# Reading an antibody interface on a bacterial DUF4377 protein

The target, a bacterial DUF4377 domain-containing protein: MKSSLLLGALLLAGCAQGPANQVMEVNDQLAHCVGVAPMKCMQVREESSEPWQLFYQQIEGFAFEPGYRYRLEVAVSEVKNPPADGSSLHYQLVRVIEKQPVR

The starting binder, an antibody Fv: VH: EVQLVQSGAEVKKPGDSLKISCKGSGYTFTDYKIGWVRQKPGKGLEWMGIIDADSSNTRYSPSSLGQVSISVDKSISTAYLQWSSLKASDTAMYYCARASKTKSGFIYEWYIEYWGQGTLVTVSS VL: QSVLTQPPSVSAAPGQKVTISCSGSNSNNESRAFSWYQQLPETAPKLLIYENSKRKSGIPDRFSGSKSGTSATLGITGLQTGDEADYYCGTWRRLFEFWVFGTGTKVTVL

Structure prediction before any mutation:
Amino acid sequence: MKSSLLLGALLLAGCAQGPANQVMEVNDQLAHCVGVAPMKCMQVREESSEPWQLFYQQIEGFAFEPGYRYRLEVAVSEVKNPPADGSSLHYQLVRVIEKQPVR
Amino acid sequence: EVQLVQSGAEVKKPGDSLKISCKGSGYTFTDYKIGWVRQKPGKGLEWMGIIDADSSNTRYSPSSLGQVSISVDKSISTAYLQWSSLKASDTAMYYCARASKTKSGFIYEWYIEYWGQGTLVTVSS
Amino acid sequence: QSVLTQPPSVSAAPGQKVTISCSGSNSNNESRAFSWYQQLPETAPKLLIYENSKRKSGIPDRFSGSKSGTSATLGITGLQTGDEADYYCGTWRRLFEFWVFGTGTKVTVL
């Protein structure tokens, strides 16, 4: 029991990435974009006062549904050996703060 | 002592190609990112893009994407900024800068710590 | 799009204090770290403050930085004629992997 608590505390300390978490908004529709080939991208912004930007990456654990506008909390970490022309970041869904239908 | 030494001033005509350089010394070049910053005459600082000196992972500002190319040659600790066809509006001072990681628990935060002396590029007919 | 807004100019007499604000989009990320840069006439910028309030080695303690919410502030006490320069805030936008500078503030010593 004491050993499990020590391991748990070490795991929590080892898993704490600090305040690398980021809030982001996701628009209700994908937009056309061009990666390696034509594709569809999420539209993302850091806050409602900003224009939407094309987001070429996936957010692990997030299942995008057209017709909903989201506010997400996302953990951001660095990718080892990132590609020259792509993102150096990995995005993990922490929680859905808001999910609102747009109709 | 961390130093970023840039290539000398350039006088060019519209349509010319150009490649300017930034050599880093006094640190492990591949541990950091190199950014390029433009300052047009009488204007403020404008970020153009950034490159990871190890992986060559490169990100551009929206205004620089497709307009310039950023690259490194890590074997000689040198970053480059390159145009295939200069415009008069490219007349500016160009700084390279070394970005460093923060230690305040935000592993993925970068700040510009060291600056090169600048390379003046003048593009006129 | 995201713009860090600074006052275009501030001025004060020698020995006085000036403050320079840097405000931008209402970021929901309280962990954003701001830096401050001084550009003396005809010179490259240099780092004054990083991580909101940490002074770069060799910067006098009359330069100070602070952050409240989405706004950052540079303070200069004991203003000297040699402080006449342009000052820029800056921050890393982690989500999109790019850097943003503020609009710049000219400090004039009267």

The site spans target strands around Ala20, Gln22, Met24, Val76 and Tyr91, an acidic loop carrying Glu46, Glu47 and Glu50, and a loop running from Pro82 to Ser88. Light CDR1 and CDR3 face the strands and acidic loop, heavy CDR2 meets the Pro82 loop, and heavy CDR3 lies beside Ala20.

Numbering is sequential along each chain. Each mutant is built on, and compared with, the best design so far, called the parent sequence. All structures and binding effects here are computed, and none is measured.

## Threonine in place of heavy Ser104

Q: Does threonine at heavy 104 impair binding?

A: No, predicted binding is left intact. Neither residue makes steady contact with the target from this CDR3 position, so the added methyl group has little to act on. The parent sequence stands.

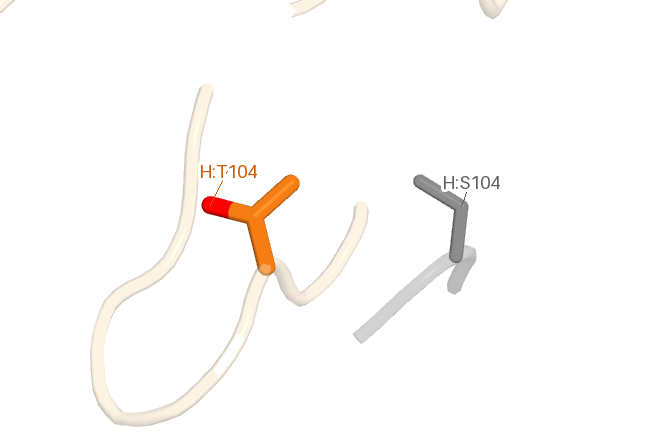
Threonine in place of heavy Ser104, old binder overlaid on the new pose, with old side chains gray, new ones orange and target residues blue, though none is near enough to draw here. Dashes in these pictures mark polar contacts in a single prediction; the discussion ignores those that don't recur across predictions.

## Arginine in place of heavy Tyr108, glutamine in place of light Arg93

Q: Is this mutant a worse binder than the parent sequence?

A: Yes, it is predicted to bind far worse, and it finds no reliable pose. In the parent, heavy Tyr108 rests on target Ala20, and light Arg93 forms salt bridges with target Glu46 and Glu50. Neutral glutamine cannot replace that charge pairing, and arginine may suit the alanine poorly. Either could be responsible, and neither is kept.

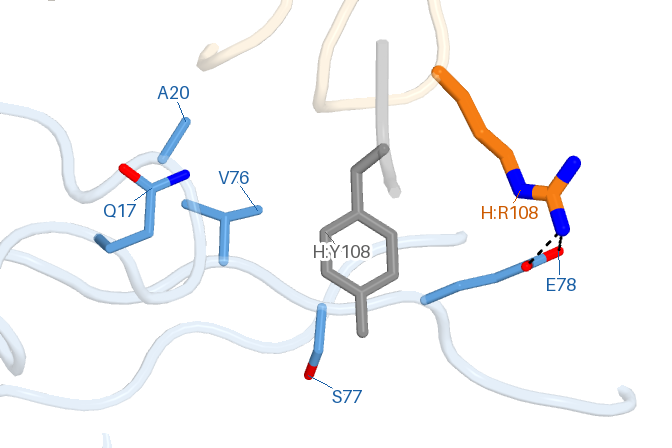
Arginine in place of heavy Tyr108, with target Gln17, Ala20, Val76, Ser77 and Glu78.

## Tyrosine in place of light Asn28

Q: With tyrosine at light 28, is binding tightened or loosened?

A: Seemingly neither, by the prediction. The CDR1 asparagine lies against target Val23, whereas tyrosine only grazes target Glu47. Light Glu97 picks up contact with target Ser87. The larger ring brings no evident benefit, and the asparagine stays.

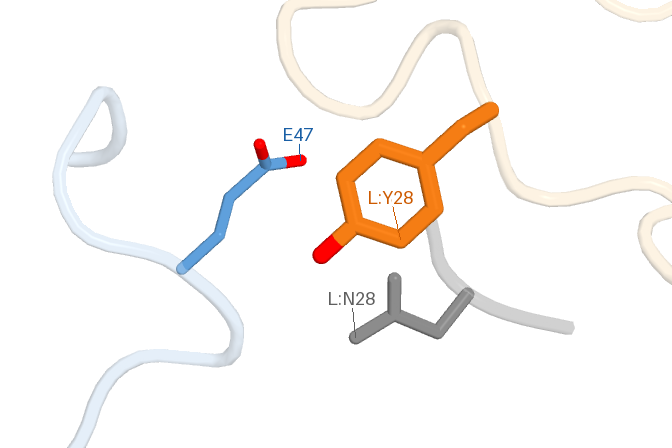
Tyrosine in place of light Asn28 near target Glu47, old binder overlaid on the new pose.

## Isoleucine in place of light Leu95

Q: Should isoleucine at light 95 bind worse than the parent sequence?

A: No, it is expected to bind better, and it becomes the parent. Both CDR3 residues nestle against target Gln22, Met24 and Glu46 and form a backbone hydrogen bond to target Tyr91, although isoleucine gives up packing against that tyrosine.

Nearby, light Asn26 gains a hydrogen bond to target Glu46, and light Asn28 engages target Gln22 and the Val23 backbone. Hydrogen bonds from light Ser27 and Glu97 are lost. Branching closer to the backbone may seat the neighboring loop better.

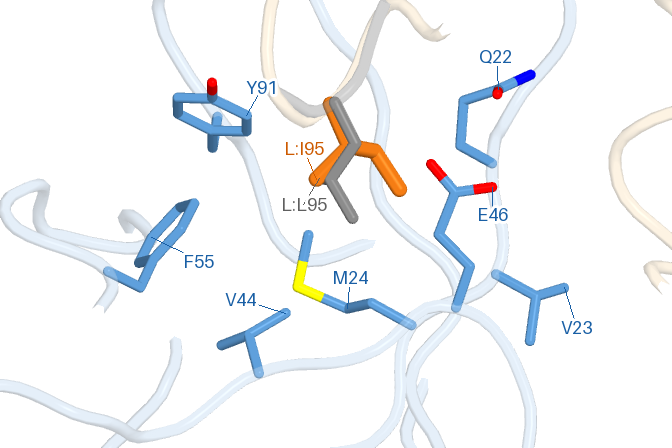
Isoleucine in place of light Leu95, with target Gln22, Met24, Glu46 and Tyr91.

## Isoleucine in place of heavy Asn57, serine in place of light Ile95

Q: A quick check on this pair: gain, loss or wash?

A: A large predicted loss, with no dependable pose. Heavy Asn57, in CDR2, hydrogen-bonds to the backbone of target Pro83 and Gly86, which an isoleucine side chain cannot do. Serine meanwhile removes most of the nonpolar surface that light Ile95 sets against target Met24. Both plausibly hurt, and both are dropped.

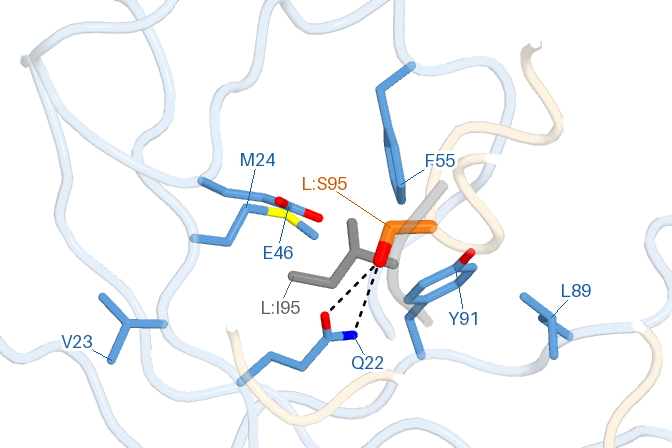
Serine in place of light Ile95, with target Gln22, Met24, Glu46 and Tyr91.

## Serine in place of light Phe96, proline in place of light Glu97

Q: How does this mutant bind compared with the parent sequence?

A: Far more weakly, the prediction says, and its placement is uncertain. Light Phe96 covers target Val44, Glu46 and Gln53, while light Glu97 hydrogen-bonds to target Ser87 and Ser88 and leans on Leu89. The changes remove a ring and a polar partner together, and proline may also distort CDR3. The parent remains.

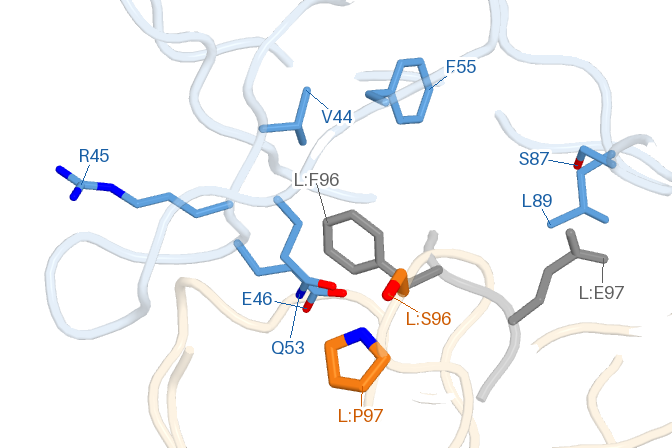
Serine and proline in place of light Phe96 and Glu97, overlaid on the parent pose, with target Val44, Gln53, Ser87 and Leu89.

## Leucine in place of heavy Ser56, isoleucine in place of light Arg94

Q: Do these changes impair binding?

A: No, they improve predicted binding, and both carry forward. Heavy 56 only brushes target Ala84, before and after. At light 94, arginine touches target Val76 and hydrogen-bonds to the Ala20 backbone; isoleucine gives up that bond and fits against Gln22 and Val76.

Heavy Ile107 also reaches target Val76, and light Glu97 regains its bond to the target Ser88 backbone, while heavy Lys101 loses a salt bridge with target Glu78. Nonpolar packing around the valine is a plausible explanation, though neither change is tested alone.

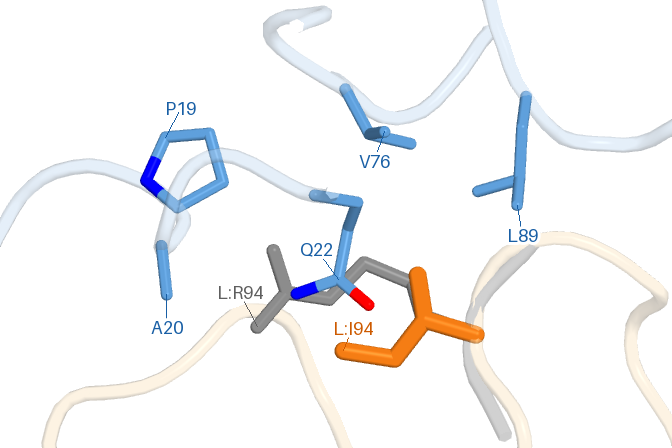
Isoleucine in place of light Arg94, with target Ala20, Gln22 and Val76.

## Glutamine in place of heavy Asn57, asparagine in place of light Ile95

Q: Is this mutant a worse binder than the parent sequence?

A: Yes, far worse in the model, with no trustworthy pose. Glutamine keeps the amide of heavy Asn57, but its extra length may misalign the bonds to the target Pro83 and Gly86 backbone. Asparagine at light 95 puts a polar group where isoleucine meets target Met24. The two effects cannot be separated, and the mutant is discarded.

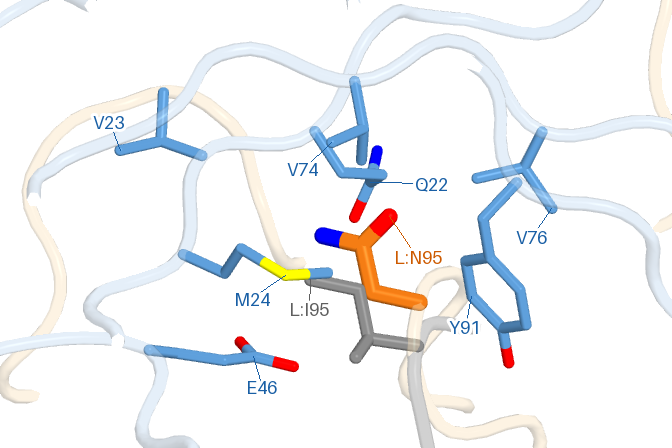
Asparagine in place of light Ile95, overlaid on the parent pose, with target Gln22, Met24, Glu46 and Tyr91.

## Alanine in place of light Asn28, threonine in place of light Phe96

Q: With these changes, is binding tightened or loosened?

A: Loosened, by the look of the prediction, so the parent stands. Alanine still touches target Val23 but loses the asparagine's contact with Gln22 and its hydrogen bonds to Glu46 and the Val23 backbone. Threonine keeps target Gln53 but misses Val44 and Glu46.

The pose shifts: heavy Arg59 meets target Tyr56, while heavy Ser55 and Asn57 slip off target Pro82. Trimming light-chain contacts apparently unsettles the heavy chain too.

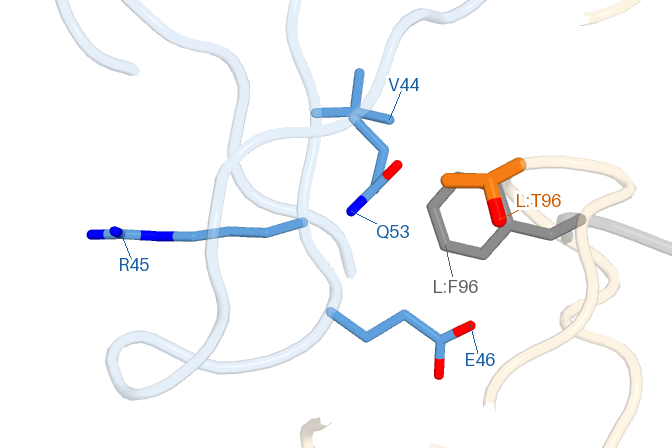
Threonine in place of light Phe96, with target Val44, Arg45, Glu46 and Gln53.

## Glycine in place of heavy Thr102

Q: Should glycine at heavy 102 bind worse than the parent sequence?

A: No, it is expected to bind about the same, and it is not adopted. Neither CDR3 residue holds on to the target. Heavy Lys101 regains target Glu78 as heavy Tyr108 leaves it, and light Ser27 bonds to target Glu47, with no evident net effect.

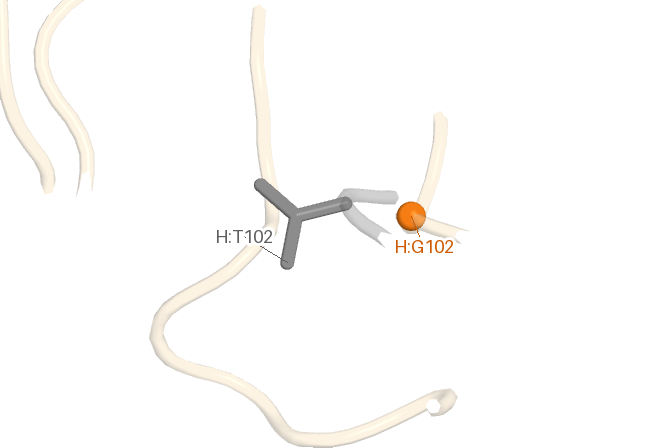
Glycine in place of heavy Thr102, with no target residue near enough to draw.

## Tyrosine in place of light Ile94, valine in place of light Ile95

Q: Gain, loss or wash for these neighbors?

A: A large computed loss, without a convincing pose. The parent's isoleucines together cover target Gln22, Met24, Glu46 and Val76. Tyrosine may crowd its spot, or valine may underfill its own, so nonpolar character alone seems insufficient. Both isoleucines stay.

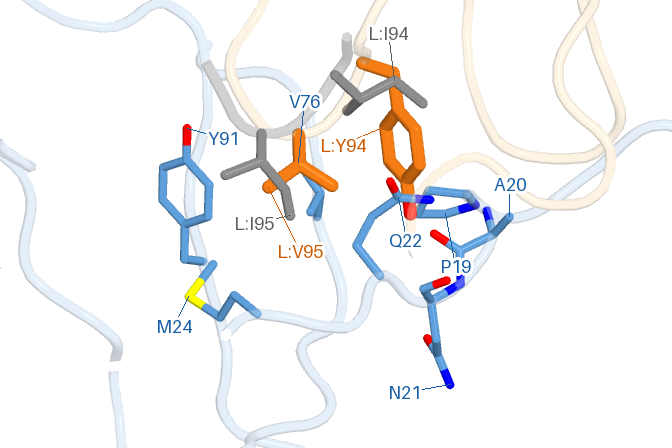
Tyrosine and valine in place of light Ile94 and Ile95, overlaid on the parent pose, with target Gln22, Met24, Val76 and Tyr91.

## Alanine in place of heavy Ile107, leucine in place of heavy Tyr108

Q: How does this mutant bind compared with the parent sequence?

A: More tightly, as modelled, and it becomes the parent. Before, heavy Ile107 lies across target Pro19, Val76, Ser77 and Glu78, while heavy Tyr108 touches only Glu78. Afterwards, alanine just skims target Gln17 and Ala20, and leucine spans Ala20, Val76 and Glu78.

Heavy Lys101 pairs with target Glu78 and light Asn28 bonds to target Glu25, though light Phe96 leaves target Glu46. The smaller residue may make room for leucine, but the credit belongs to the pair.

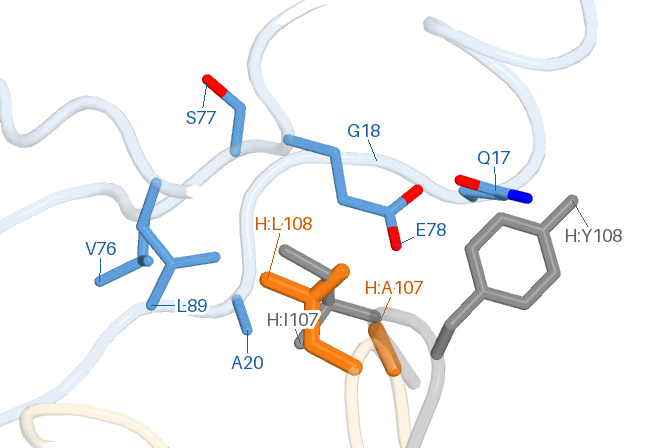
Alanine and leucine in place of heavy Ile107 and Tyr108, with target Gln17, Ala20, Val76 and Glu78.

## Threonine in place of heavy Lys103, alanine in place of light Lys56

Q: Does replacing these lysines impair binding?

A: No, predicted binding is essentially unchanged, and the parent is retained. Neither position, in heavy CDR3 or light CDR2, has a lasting target contact before or after. Light Ser2 replaces light Val3 at target Glu50, and light Asn26 touches target Glu47. Positive charge without a partner seems to contribute little.

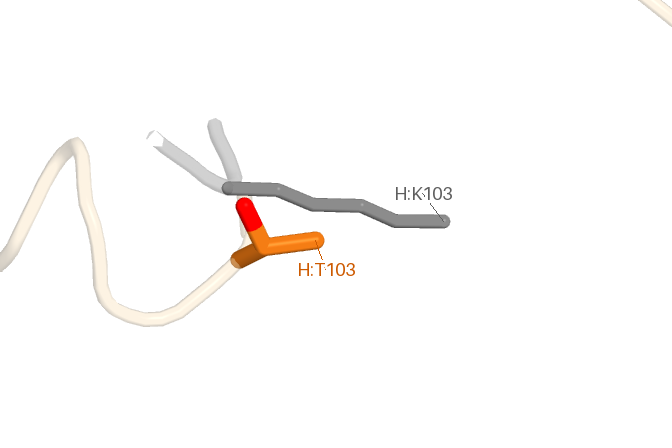
Threonine in place of heavy Lys103, with no target residue near enough to draw.

## Threonine in place of light Arg93, methionine in place of light Phe96

Q: Is this mutant a worse binder than the parent sequence?

A: Yes, it is predicted to be far worse, and no clear pose emerges. Threonine cannot form the arginine's salt bridges with target Glu46 and Glu50. Methionine stays nonpolar but lacks the flat ring lying on target Val44, Gln53 and Phe55. Either loss could matter, and neither change is kept.

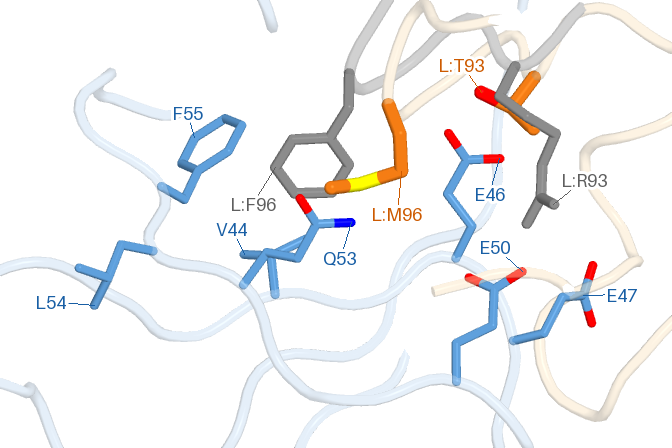
Threonine and methionine in place of light Arg93 and Phe96, overlaid on the parent pose, with target Val44, Glu46, Glu50 and Phe55.

## Methionine in place of heavy Leu108, serine in place of light Ile94

Q: With this pair, is binding tightened or loosened?

A: Greatly loosened, according to the model, so the parent holds. Methionine keeps target Val76 and Glu78, trading Ala20 for Ser77 and Leu89. Serine hydrogen-bonds to target Gln22 but abandons the isoleucine's packing on Gln22 and Val76. Light Asn28 also loses bonds to target Glu25 and the Glu46 backbone. The new contacts apparently do not repay these losses.

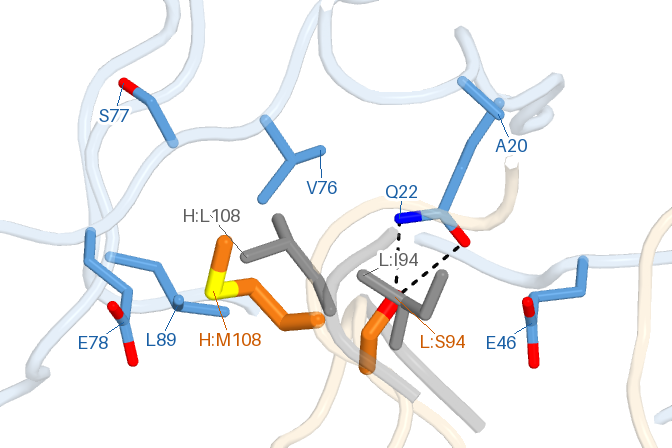
Methionine and serine in place of heavy Leu108 and light Ile94, with target Ala20, Gln22, Val76 and Leu89.

## Serine in place of light Arg93

Q: Should serine at light 93 bind worse than the parent sequence?

A: Yes, it is expected to bind far worse, with no reliable pose, and it is rejected. Short, neutral serine cannot reproduce the arginine's packing on target Glu46 or its salt bridges with Glu46 and Glu50. This change comes alone, which suggests that losing the arginine could also account for the earlier glutamine and threonine mutants.

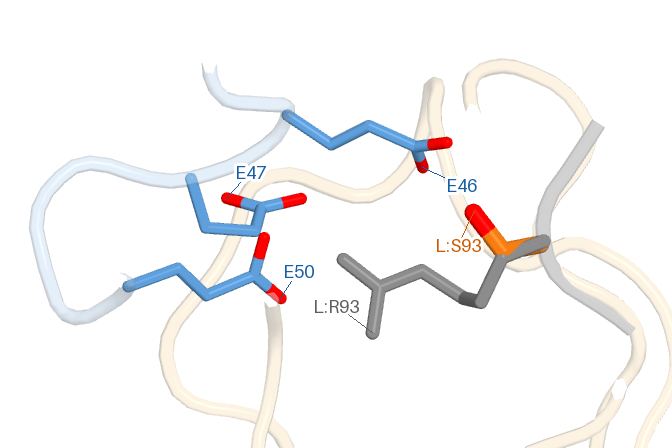
Serine in place of light Arg93, overlaid on the parent pose, with target Glu46, Glu47 and Glu50.

## The resulting design

The best design overall: VH: EVQLVQSGAEVKKPGDSLKISCKGSGYTFTDYKIGWVRQKPGKGLEWMGIIDADSLNTRYSPSSLGQVSISVDKSISTAYLQWSSLKASDTAMYYCARASKTKSGFALEWYIEYWGQGTLVTVSS VL: QSVLTQPPSVSAAPGQKVTISCSGSNSNNESRAFSWYQQLPETAPKLLIYENSKRKSGIPDRFSGSKSGTSATLGITGLQTGDEADYYCGTWRIIFEFWVFGTGTKVTVL

It carries heavy Leu56, Ala107 and Leu108 with light Ile94 and Ile95. It is predicted to bind far better than the starting binder, and its interface is modelled with confidence.

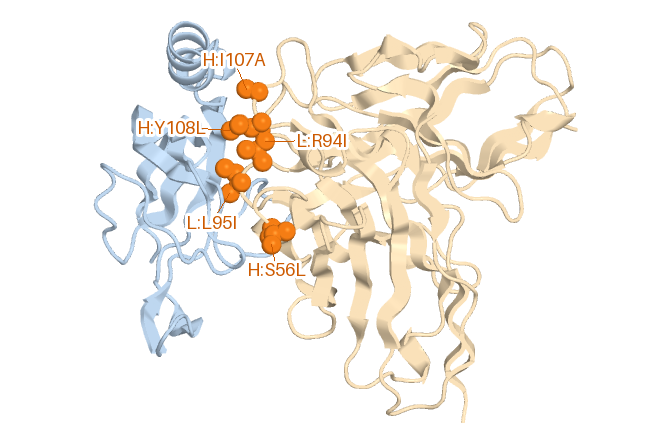
The final complex, target pale blue and binder pale orange, with side chains that differ from the start as orange spheres.

## What this target wants

The predictions favor light CDR3 as the core of the interface, most clearly a long, positive arginine at light 93 facing target Glu46 and Glu50. They also favor isoleucines at light 94 and 95 over target Gln22, Met24 and Val76, and leucine at heavy 108, alongside alanine at heavy 107, over target Ala20 and Val76.

On evidence from paired changes only, they favor keeping an aromatic ring at light 96 against target Val44 and Phe55, glutamate at light 97 beside target Ser88, and asparagine at heavy 57 for the backbone of the target's Pro82 loop.

They argue against neutralizing light Arg93 or placing small polar residues at light 94 to 96. The changes tried at heavy 102 to 104 and light 56, which lack steady target contact, offer no predicted gain.